Biochemist: What is the target, and where does the binder sit?

Structural biologist: It is a hemerythrin-like domain-containing protein from Bacteroidota, possibly just one domain of it. The binder, a nanobody, is modelled against a patch on its helices. Every structure and outcome here is predicted, and none comes from measurement.

Biochemist: The target sequence is: MEGTEIYQIMEKIRWKKEYSSGLNYLDNHRRNYLEIVNELIDIINRKNSTTRLPIVFHRLGFYIEDYFAKKEMAIRDSPTIQLSDYKKEHQRLTGRINEFQEQFRRGDKEICQEMADFMIRWFEEYITRFGPEAPDYMRSKGFE

The starting nanobody, numbered sequentially rather than by an antibody scheme, is: EVQLVESGGGLVQAGGSLRLSCVASGITIRNSILAWYRQPPGNERDWVATIEGKRGSYADSVKGRFTVSRDNAKNTLYLQMNSLEPEDTATYYCWDYKRDIWGQGTLVTVSS

Predicted structure:
């Protein structure tokens, strides 16, 4: 059981072409999200986790405030977009992040890996589930 | 050389107020993520507040009593502490997130 373990490095997420929505506004928010994931990966890799984690929660809180409400408002009048599907996924992220934050407040210092794994999976599921309808509609309304 | 220097700590009675300052040199704080931490006697360093731009976030234990702010012209981060309680007794540190640089700390003692 005892032996020298080689520390594993979790790889940072690089921007991929398939992450693009075709709309700069949305892509800037997607890049910001992945930057936050990468800061969490840095925390995991440095094993200096609890000092920096409040900053991740700070940034996530404002990401959610800035992005989800604005996107939902931007698409609310579309005759073809099911806004409730977007709201459900946005609430799924927000709810899970709030649970991680509560776990952290209660002193659970071992949440970073599970949180990173969730955030990556949520992002990939989100961009796969929703096609170009929202970015196309937003472009028609003047978003760039 | 990047330095953060805290000041404004001292002895205050419960219910009182203090304002801490953190003067930065060698960096411009306008685009920085900055935070306040505190270390109670004999305990680990705890997060207090974070500021990014005009946006602040706070630990539950200080919400509604503490306000983080900054003055970009003075390159200074502030922590306004109101309704102080003995449990707020700690050495308070400012911290630059990106550079992982700490100040030396300023002691706040809240007496009952």

Which way does binding move with the nanobody edits I33->V + Y97->I?

Structural biologist: Sharply downward, by prediction. In the starting design, I33 in CDR1 rests against the target's I55 and R59. Y97 in CDR3 hydrogen-bonds to target E39, touches I55, and bonds through its backbone to R52. The variant cannot be placed reliably, and neither edit can be blamed alone. The starting design remains the incumbent, the best so far.

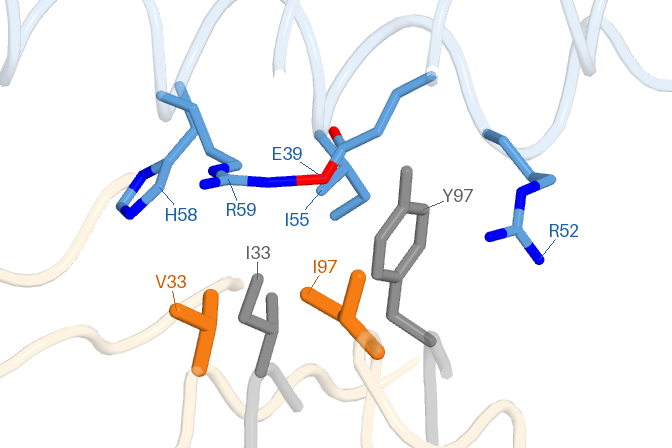
I33->V + Y97->I near target E39, R52, I55 and R59, with old side chains gray, new ones orange and target residues blue. These views use one predicted model apiece and draw its polar contacts as dashes; the description keeps to bonds found in a majority of the models.

Biochemist: What is expected of G56->I relative to the incumbent?

Structural biologist: Likely improved binding, so the edit is kept. Glycine and isoleucine at this CDR2 position both only graze target H58 and F62, while binder D60 loses its packing against target R105. The contacts don't explain the gain.

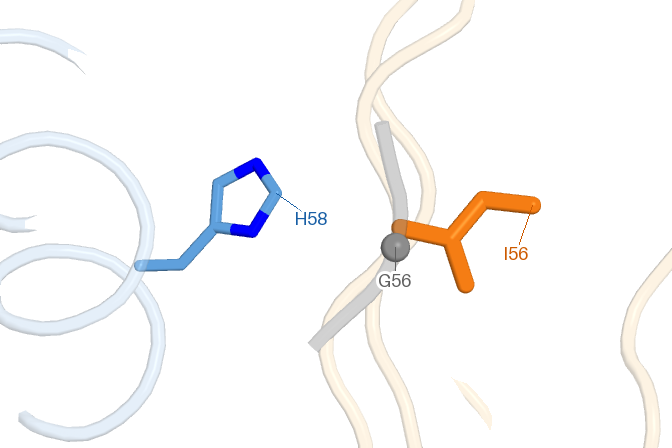
G56->I beside target H58.

Biochemist: Does E52->D + Y97->G leave binding intact?

Structural biologist: No, it is predicted to impair it severely. E52 in CDR2 hydrogen-bonds to target H58 and forms a salt bridge with R59; the shorter aspartate merely touches H58. Glycine gives up the tyrosine's hold on target E39, R52 and I55. Either loss could be responsible.

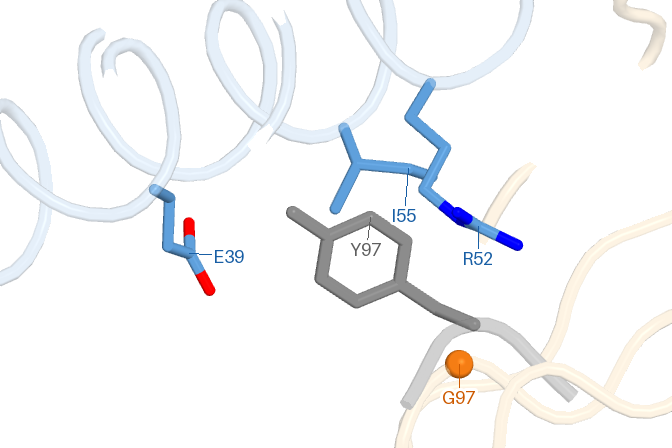
Y97->G with target E39, R52 and I55.

Biochemist: Briefly, E52->Q and binding?

Structural biologist: No appreciable predicted effect, so the incumbent stays. Glutamine loses the hydrogen bond and salt bridge but lies against target H58 and F62. Binder R55 gains contacts, including a salt bridge to target E65, while Y97 lets go of target R52. These shifts may cancel out.

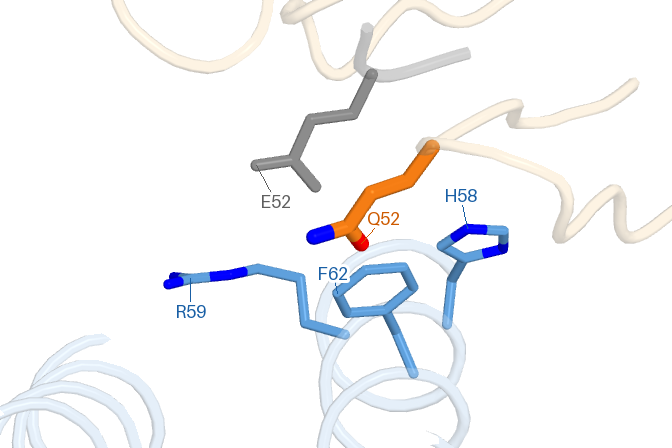
E52->Q with target H58, R59 and F62.

Biochemist: Is the R55->A variant predicted to be the better binder?

Structural biologist: No, predicted worse. Both residues at this CDR2 position touch target F62, though alanine presumably covers less of its ring than the long arginine does.

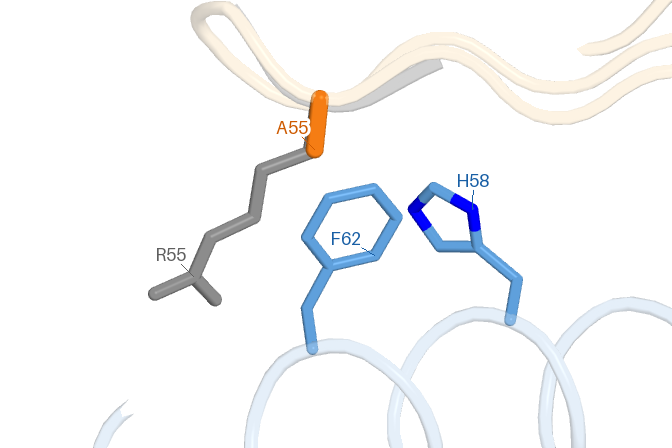
R55->A near target H58 and F62.

Biochemist: Which way does R55->Y move binding?

Structural biologist: Neither way, by prediction, and it isn't kept. Tyrosine extends the contact from target F62 to H58, G61 and E65. Elsewhere, Y97 trades its backbone bond to target R52 for a hydrogen bond to R59, and binder K63 approaches the like-charged target R105. Broader contact brings no net gain here.

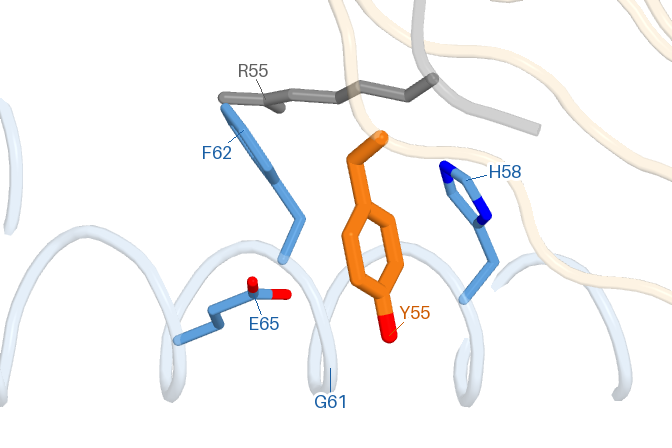
R55->Y with target H58, G61, F62 and E65.

Biochemist: What is the expected outcome of G53->R?

Structural biologist: Likely comparable to the incumbent, which stays. Neither glycine nor arginine at this CDR2 position makes lasting contact with the target.

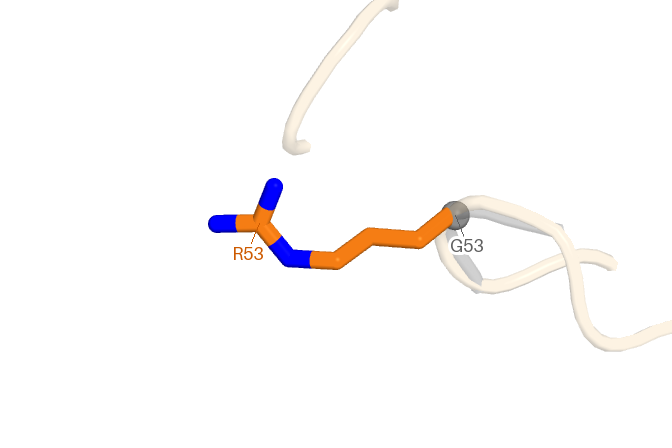
G53->R, with no target residue close enough to draw.

Biochemist: Does R55->Y + S57->T leave binding intact?

Structural biologist: Yes, and it is predicted to improve it, so both edits join I56 in the incumbent. Tyrosine again spreads across target H58, G61, F62 and E65. Since it was neutral alone, the threonine in CDR2 appears to make the difference, at least alongside it. Threonine touches and hydrogen-bonds to target H58 just as serine does, so the contacts leave the reason open. Its branched side chain might steady the backbone.

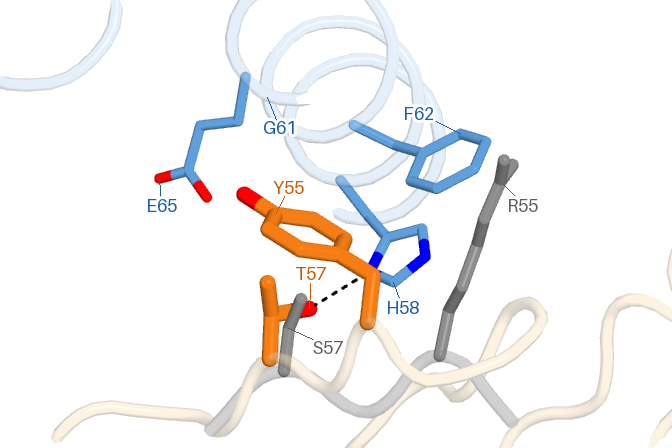
R55->Y + S57->T with target H58, G61, F62 and E65.

Biochemist: In short, what does Y55->I do?

Structural biologist: It greatly impairs predicted binding. Isoleucine still meets target H58 and F62 but no longer reaches G61 or E65. A glycine leaves a shallow spot on a helix, which a flat ring probably covers better than a short, branched side chain.

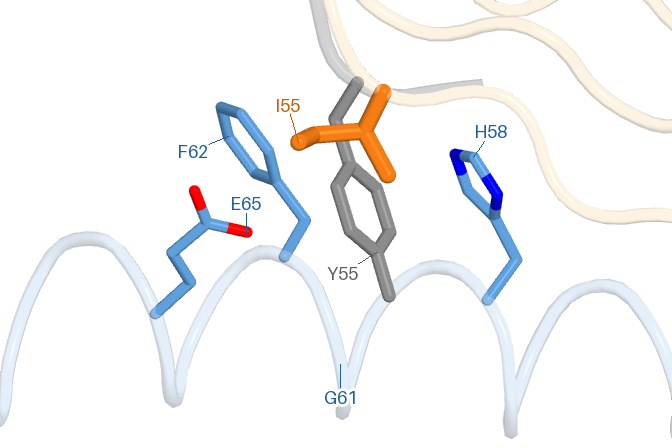
Y55->I with target H58, G61, F62 and E65.

Biochemist: Is D100->N predicted to give a better binder?

Structural biologist: No, predicted comparable, so aspartate stays. Its salt bridge from CDR3 to target R52 fades to a glancing contact with neutral asparagine, suggesting that this charge pair contributes little.

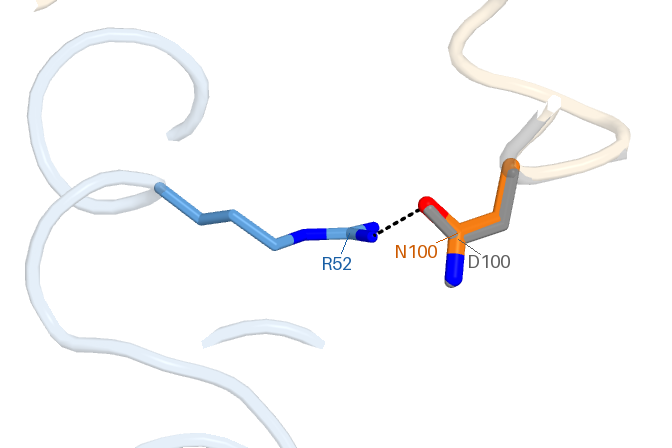
D100->N beside target R52.

Biochemist: In which direction does Y55->F take binding?

Structural biologist: Predicted binding holds level, and tyrosine stays. Phenylalanine covers the same target residues, and framework Y37 picks up target I55. The ring, rather than the hydroxyl, seems to be what matters.

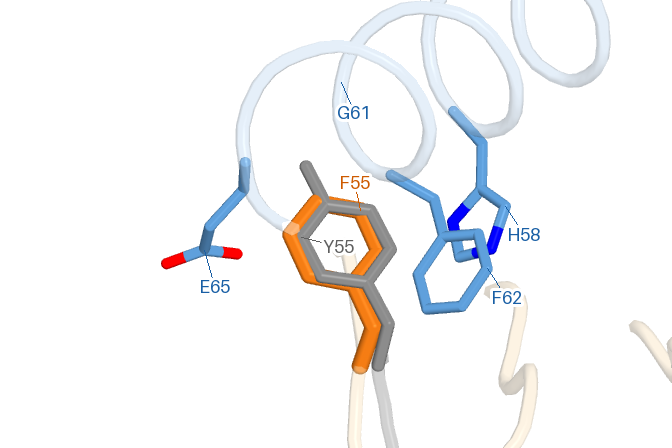
Y55->F with target H58, G61, F62 and E65.

Biochemist: What should we expect from Y55->T + Y97->N?

Structural biologist: Binding is likely far poorer than the incumbent's. Small polar side chains replace both the ring lying along target H58, G61, F62 and E65 and the ring hydrogen-bonded to E39 and R59. No dependable arrangement of the complex emerges, and the edits' effects can't be separated.

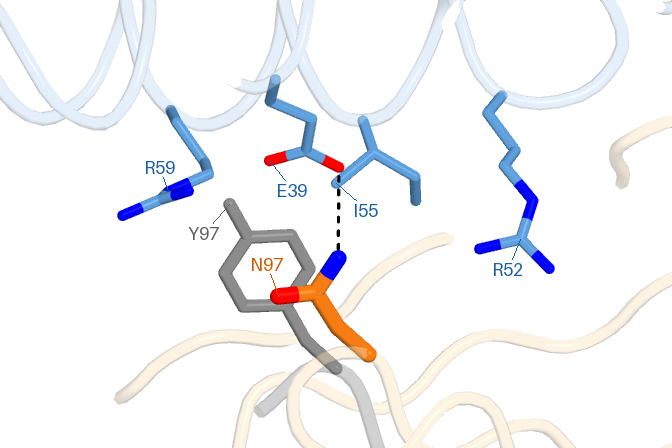
Y97->N with target E39, R52, I55 and R59.

Biochemist: Does binding survive E52->V?

Structural biologist: It is predicted to suffer badly. The incumbent's glutamate hydrogen-bonds to target H58 and leans on F62, whereas the valine variant's placement is uncertain. Glutamine was tolerated earlier without that bond, so valine's short, branched, nonpolar side chain is the likelier problem.

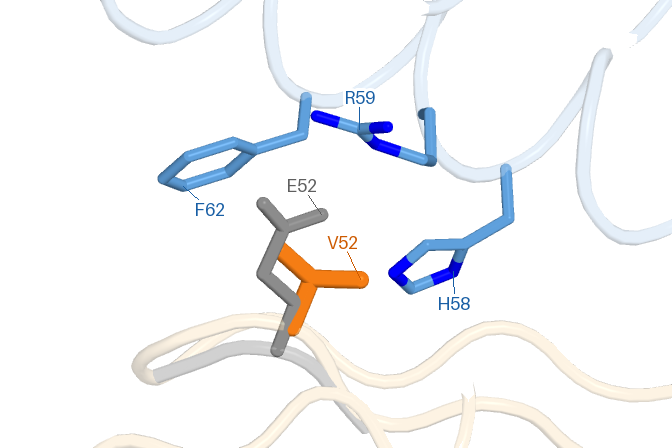
E52->V laid onto the earlier design's pose, with target H58, R59 and F62.

Biochemist: Briefly, E52->H + G53->Q?

Structural biologist: Essentially no predicted effect, and neither is kept. Histidine leaves target H58 but stays against F62, which glutamine also touches where glycine had no stable contact. Binder K63 is no longer close to target R105. These gains may offset the loss.

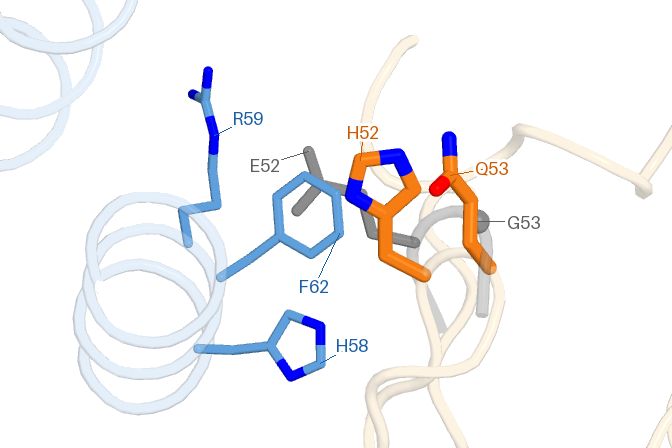
E52->H + G53->Q with target H58, R59 and F62.

Biochemist: Is the Y97->H variant predicted to be the better binder?

Structural biologist: Yes, predicted better, and it becomes the incumbent. Histidine keeps the hydrogen bonds to target E39 and R59 while giving up contact with I55. A compact ring that both donates and accepts hydrogen bonds may suit this charged spot, though the contacts alone don't establish why it wins.

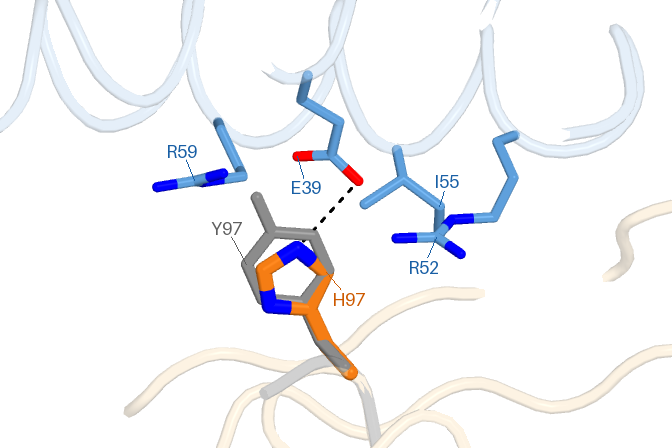
Y97->H with target E39, R52, I55 and R59.

Biochemist: Which design comes out best overall?

Structural biologist: The one carrying R55->Y + G56->I + S57->T + Y97->H. It is predicted to bind far better than the start, with a confidently modelled interface. Its sequence is: EVQLVESGGGLVQAGGSLRLSCVASGITIRNSILAWYRQPPGNERDWVATIEGKYITYADSVKGRFTVSRDNAKNTLYLQMNSLEPEDTATYYCWDHKRDIWGQGTLVTVSS

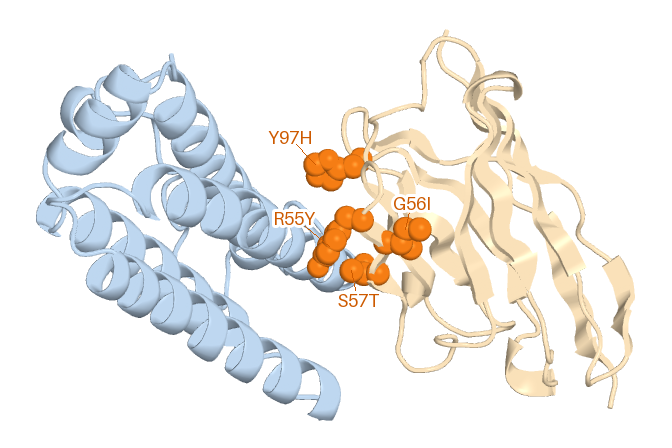
The final complex, with the target pale blue, the binder pale orange and side chains that differ from the start as orange spheres.

Biochemist: So what does this target want from a binder?

Structural biologist: The predictions favor a CDR2 fitted around target H58 and F62. That means tyrosine or phenylalanine at binder position 55 together with threonine at 57, isoleucine over glycine at 56, and a longer polar residue such as glutamate or glutamine at 52. In CDR3, they favor a hydrogen-bonding ring at 97 that engages target E39 and R59, with histidine ahead of tyrosine.

Binder I33, Y37, W47, T50, D60 and W95 complete the modelled interface, though none is edited alone. Positions 53 and 100 appear tolerant of the edits tried.

The predictions argue against alanine or isoleucine at 55 and valine at 52. Every variant lacking a ring at 97 also fares far worse, although each carries another edit that may share the blame.